# Binding the edge of a DUF1934 β-sheet

The edge of a β-sheet poses two chemical problems at once. Its backbone amides and carbonyls need partners in the right register, and its side chains point alternately to opposite faces, so a binder has two surfaces to suit. On this target, a DUF1934 domain-containing protein from Bacillaceae, the site mixes leucines and a phenylalanine with many glutamates. A binder has to cover the greasy groups while leaving the charged ones paired or in water.

Target sequence: MTASKPVQVIVKTEINQGGDTENLELFTSGEHYVKNNASYLSYHEEHEYGKVKTVVKFRDDEVFIMRSGAVSMKQRFVKDVDTMTNYRTQFGELRLETRTKAISVRMTDGNAGGIIRVQYELQIGEEDSHSHMLTIMFREEKG

Starting minibinder, 65 residues long: MNMEDFKKRIGEILPDASGVEITQLSPTAVVVRFIFGGSRYRILYPSPDLDLKDFADKVEDIVNN

The predicted pose of the binder on its target:
Amino acid sequence: MTASKPVQVIVKTEINQGGDTENLELFTSGEHYVKNNASYLSYHEEHEYGKVKTVVKFRDDEVFIMRSGAVSMKQRFVKDVDTMTNYRTQFGELRLETRTKAISVRMTDGNAGGIIRVQYELQIGEEDSHSHMLTIMFREEKG
Amino acid sequence: MNMEDFKKRIGEILPDASGVEITQLSPTAVVVRFIFGGSRYRILYPSPDLDLKDFADKVEDIVNN
């Protein structure tokens, strides 16, 4: 396991539903470390209902995202595999189906940074489906 | 930069956007929402040292790219 390093984090989510596009961007700071041949990125988010800690475990072909706090969820992304997630907030629990279409992980040579991209469809119930492009970028802080 | 300067700067960056809303969620977290180019944006900046100048620069980069 490597020592954890402080990083700047940018999380971009493009959501498309029926031709309507929503863009979410988060600029935050966090930590990056490597354990058992997997990379880990952790950061905090603030939502209307409270704070959320997010941990992203990733390698070339698989991404796992865990959120805890005001939002509780564990979401696994594996290309061409459908997975199920329980998404919980103070308003209740939703069952989400994730259909992963593509995963791309690129690490910066010589510098601690990288780009994780996940393209997936999210199904909520029988009739509510969204296309997602998730991009997570991180770069080691200098100084 | 204080919040008043930030709001003024955001208005200058987003003259062609609609639905511009700026919400301070906590002492260290600000959300900017707007509609631009037919797309809805929600940009969140939670930082222990809230740097509104840096946030404004990031919003400007988003709309100019």

Every structure and binding effect described here was predicted by computer, and none was measured.

In the starting model, the binder's third strand lay along target residues T21 to T28, with binder R40, R42 and L44 pairing backbone to backbone. The binder's first two strands reached target E46 to E48, and its second helix leaned on target F27. Each mutant was made from the best design so far, called the template, and all replacements were in the binder.

## The rim of the interface

The first mutant was S26T+R33K+F55M. Binder S26 had hydrogen-bonded to target E46, while R33 and F55 only grazed target E48 and F27, respectively. In simulations of the complex, the mutant was predicted to bind less favorably than the template. It could not be placed reliably on the target, and the loss could not be assigned to any one replacement.

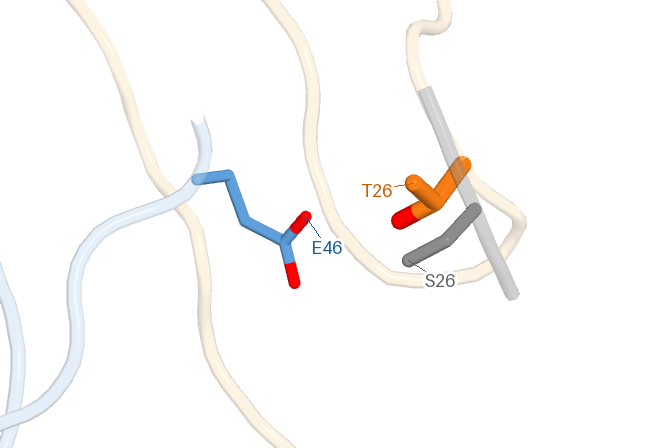
S26T beside target E46, with the old side chain in gray, the new one in orange and the target in blue. Each close-up shows one of several predicted models, with close polar atoms joined by dashes; some don't hold up in repeat predictions, and the text doesn't count them.

S39K changed a third-strand serine that lay just within reach of target T21 and N23. The computed verdict was detrimental. No dependable model of the complex emerged, so the contacts offered no explanation, but a positive charge here evidently did not help, despite the acidic site.

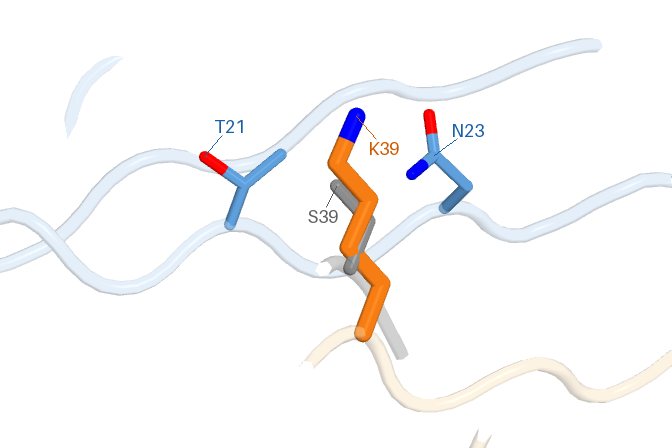
S39K with target T21 and N23.

S39F put an aromatic ring in place of the same serine, with its faint contact to target T21 and N23. This was predicted to make the binder less potent. The binding geometry was again uncertain; a large hydrophobic group may have been a poor match for those small polar neighbors.

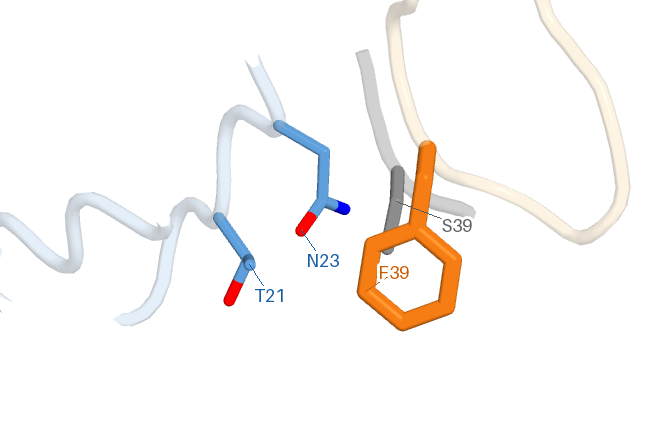
S39F with target T21 and N23.

S26N replaced the first-strand hydroxyl that hydrogen-bonded to target E46. This mutant was expected to bind more weakly than the template, and it had no trustworthy bound structure. Asparagine can also donate hydrogen bonds, but its longer reach may not have suited the spacing to the glutamate.

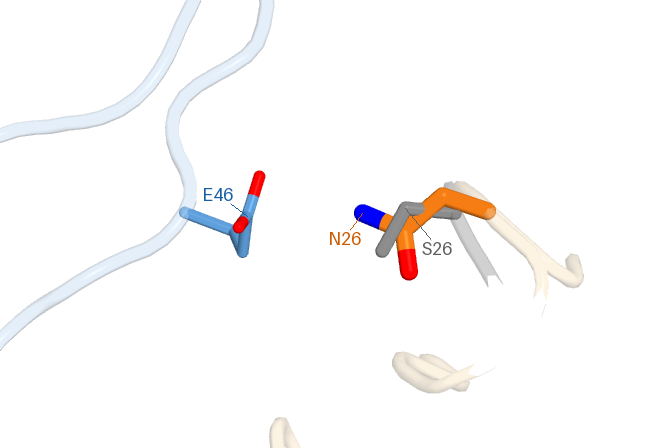
S26N beside target E46.

## The pairing strand and its surroundings

L44T altered a residue whose backbone paired with target E25 and F27 and whose side chain rested against target L26. In the modelled complex, it bound about as favorably as the template, which was retained. Threonine kept all of those contacts, suggesting that leucine's full hydrophobic bulk was dispensable.

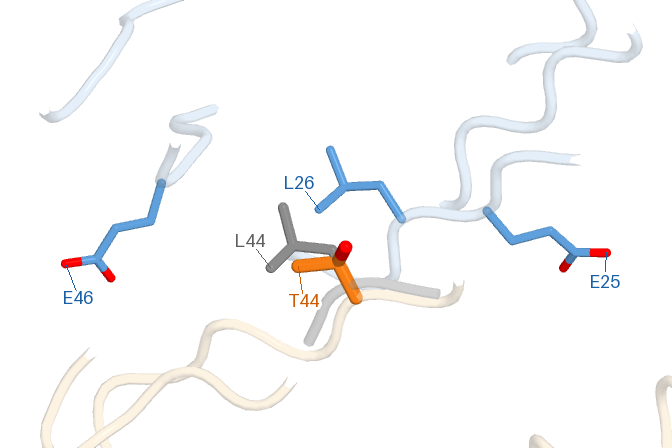
L44T with target E25, L26 and E46.

Y41R exchanged the tyrosine lying against target N23 for arginine. The prediction classed it as detrimental. The mutant found no well-defined position on the target, perhaps because a flexible, charged chain could not stand in for the ring's flat surface.

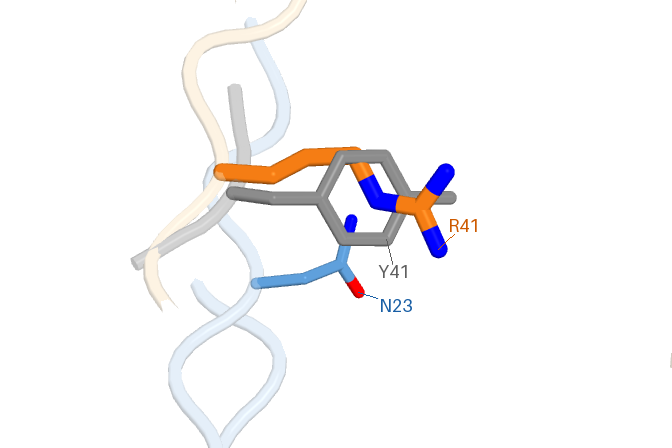
Y41R laid onto the template's pose, with target N23.

S39T added just a methyl group to the serine that brushed target T21 and N23. It lowered the binder's predicted potency and left the bound arrangement unresolved. Lysine, phenylalanine and threonine had now all lost to serine, hinting that small size or backbone preference mattered more here than the slight contact implied.

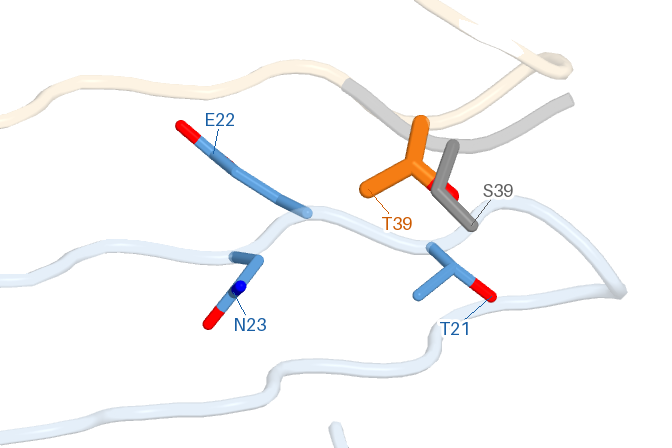
S39T with target T21, E22 and N23.

R40N+K58L+I62K changed both strand and helix. Binder R40 had paired with the backbone of target T21 and N23 and touched E22; binder K58 and I62 had both met target F27, with I62 also reaching target E25. Computed binding was weaker than the template's, and no reliable complex was obtained. Placing a charge where isoleucine had covered the phenylalanine was one possible cause, though the replacements were not tested separately.

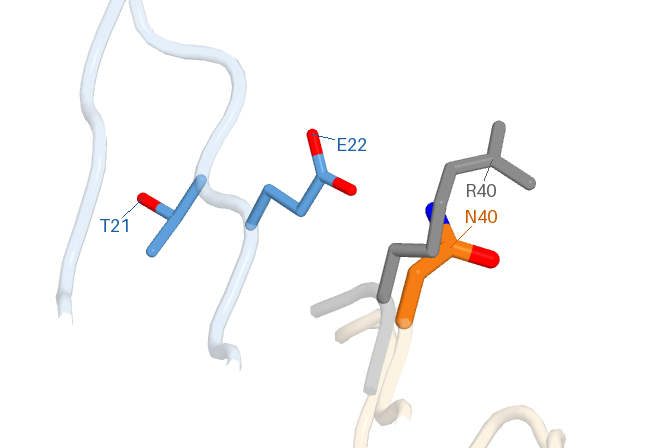
R40N laid onto the template's pose, with target T21 and E22.

L44D put a carboxylate in place of the leucine that touched target L26 and paired with target E25 and F27. In simulations, this mutant was predicted to bind far more favorably, and it became the template. Aspartate preserved both the backbone pairing and the contact with L26. Elsewhere, binder R42 gained a salt bridge to target E48, while binder I43 lost contact with target E25.

The local contacts did not explain so large a gain from adding an acid near an acidic surface. Simply removing leucine was unlikely to be the reason, since threonine had made little difference. Residues two apart on a strand share a face, so D44 may have helped orient the binder's R42 toward its new partner.

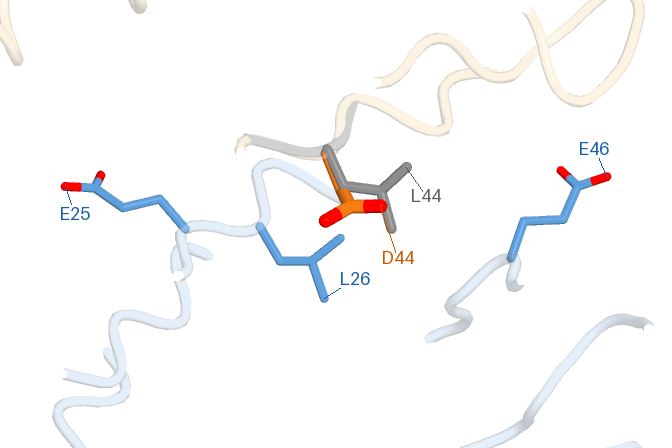
L44D with target E25, L26 and E46.

## The binder's loop and the end of the pairing strand

G19D replaced a loop glycine that had no lasting contact with the target. The modelled effect was detrimental, so the template kept its glycine. Aspartate made no steady contact either, but a salt bridge between binder R40 and target E22 disappeared. An indirect effect through the loop's shape or charge was plausible.

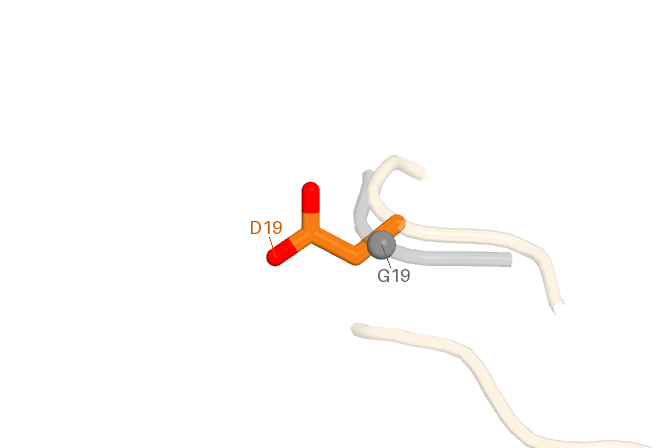
G19D, with no target residue near enough to be drawn.

P46A changed the proline at the end of the pairing strand, which in the template lay against target L26 and T28. It rendered the binder more potent in the prediction and was carried forward alongside L44D. Alanine formed a backbone-to-backbone hydrogen bond with target F27, and its backbone also bonded to target T28. Proline has no amide hydrogen and restricts the chain's shape, so removing it probably let the strand pairing extend.

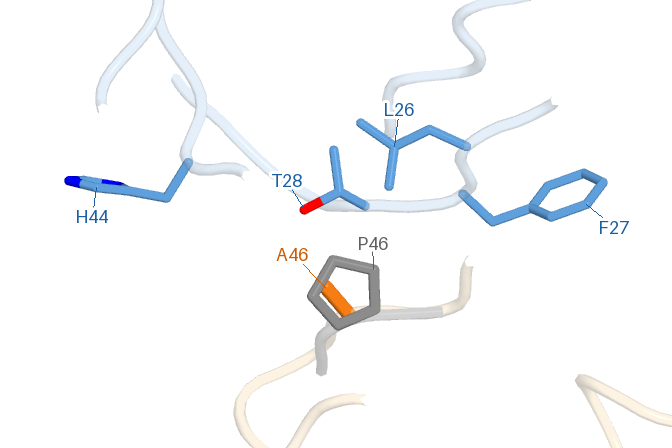
P46A with target L26, F27, T28 and H44.

P15K+G19D+A46I combined replacements at two loop positions, neither in steady contact with the target, with a change to the alanine bonded to target F27 and T28. This mutant was predicted to bind more strongly, and all three replacements entered the template.

Binder I46 kept the backbone bond to target F27, gave up the one to T28, and nestled against target L26, E45 and E46. Isoleucine favors strands, and its added reach could explain the gain, but its contribution was not isolated. G19D, unfavorable alone, might have been either helpful or merely tolerated in this company.

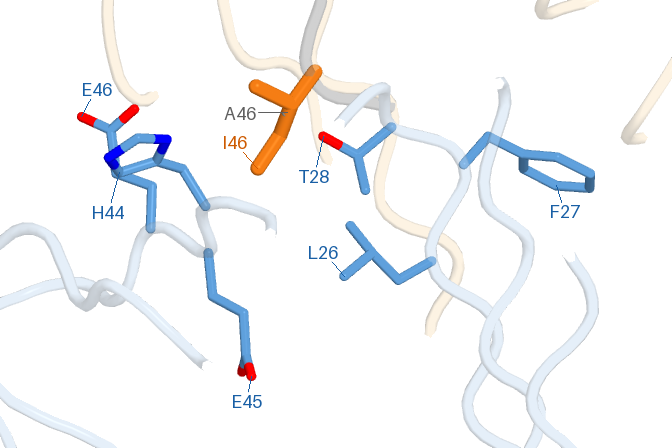
A46I among target L26, F27, T28, H44, E45 and E46.

## The two faces of the sheet

R40K swapped one positive residue for another where the binder paired with target T21 and N23 and lay against E22. The computed complex was about as favorable as the template's, and arginine stayed. Lysine reproduced the same contacts, consistent with a role that did not require arginine's guanidinium group.

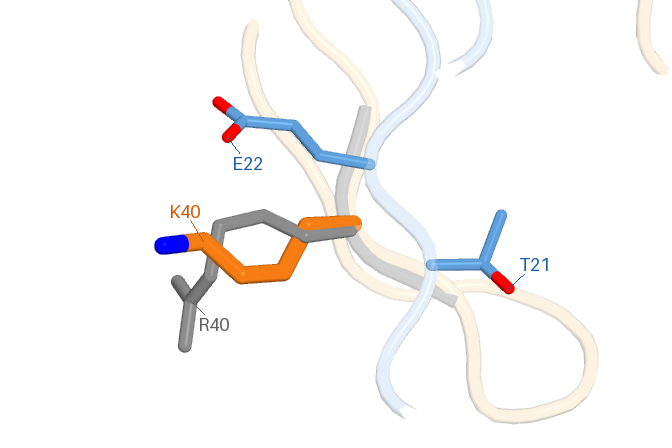
R40K with target T21 and E22.

A29L+R42E+I46W enlarged two side chains and reversed a charge. Binder A29 had touched target E46. Binder R42 had paired with target N23 and E25, covered L24 and formed the salt bridge to E48, while binder I46 had paired with target F27 and met L26, E45 and E46.

The computed verdict was strongly detrimental, with no credible bound arrangement. Glutamate may have repelled target E48, and leucine and tryptophan may have crowded the space around target E46. These possibilities could not be told apart.

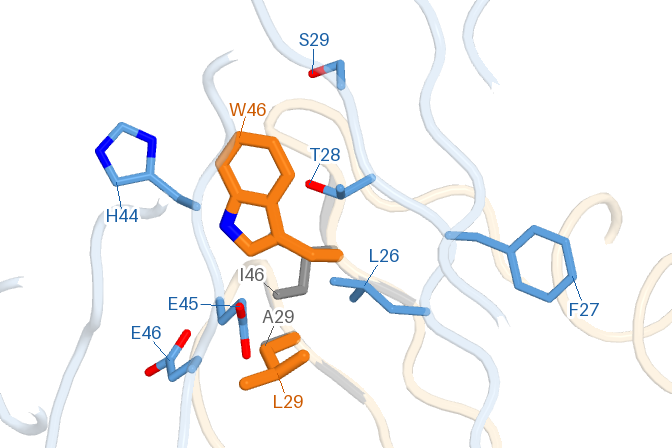
I46W and A29L laid onto the template's pose, with target L26 to S29 and H44 to E46.

K58W placed an indole on the second helix, where lysine had rested against target F27. It was predicted to make the binder far less potent. Tryptophan still touched F27 and also reached target I10, and the backbone of binder I46 gained a hydrogen bond to target T28. However, binder I43 and I62 both lost contact with F27. The bulky ring probably disrupted a snug cluster that was worth more than the new contacts.

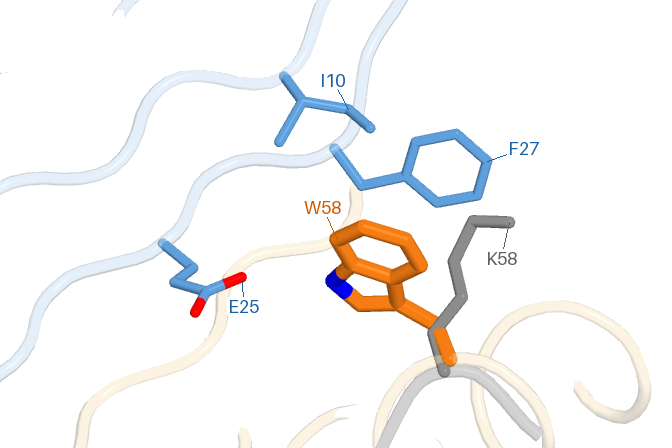
K58W with target I10, E25 and F27.

L25R+S39H+D44Y spanned the interface. In the template, binder L25 lay against target E46 and E48, binder S39 touched target T21, and binder D44 paired with target E25 and F27 while contacting L26. The mutant was expected to bind more weakly and was not kept.

Binder R25 formed a salt bridge with target E46 and a hydrogen bond to the backbone of target H47. Binder H39 and Y44 kept their predecessors' contacts, with Y44 also reaching target E46. Binder R42 gained a salt bridge to target E22, I43 regained target E25, and the I46 backbone bonded to target T28. Against this, binder S26 lost its hydrogen bond to target E46, R33 lost a salt bridge to target E48, and R42 left target L24. Those losses, or the removal of the aspartate, may have outweighed the additions.

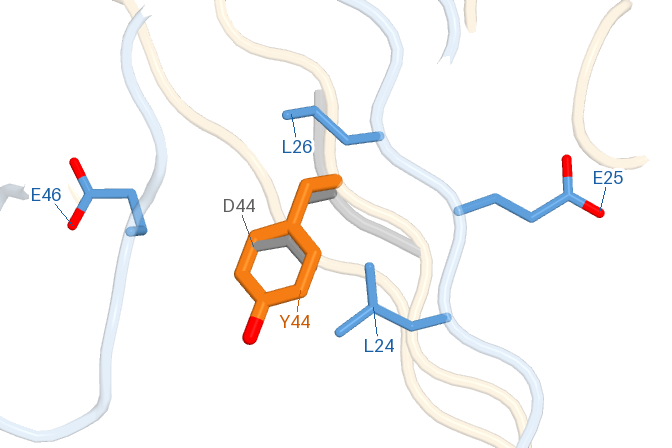
D44Y with target L24, E25, L26 and E46.

## The whole interface

The best design carried P15K+G19D+L44D+P46I relative to the start. It was predicted to bind far better, with a confidently modelled interface.

Final sequence: MNMEDFKKRIGEILKDASDVEITQLSPTAVVVRFIFGGSRYRIDYISPDLDLKDFADKVEDIVNN

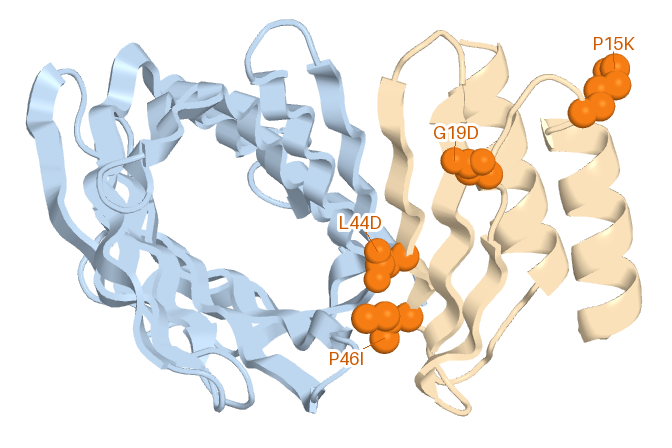
The final complex, with the target in pale blue, the binder in pale orange and side chains that differ from the start as orange spheres.

The predictions favored a binder that extended the target's sheet, pairing through the backbones of binder positions 40, 42, 44 and 46. Position 40 accepted arginine or lysine, and arginine at 42 reached target E48. At 44, aspartate did far better than leucine, which threonine only matched. Position 46 appeared to benefit from a free backbone NH, with isoleucine present in the best combination.

Around that strand, the favored design gathered binder I43, Y45, K58 and I62 against target F27 and kept binder Y41 against target N23. It met target E46 with a small hydroxyl at binder position 26 and target E48 with a further arginine at 33. The predictions argued against enlarging the binder's serines at 26 and 39, putting arginine at 41 or wedging tryptophan in at 58. They also disfavored reversing the charge at 42 together with added bulk at 29 and 46.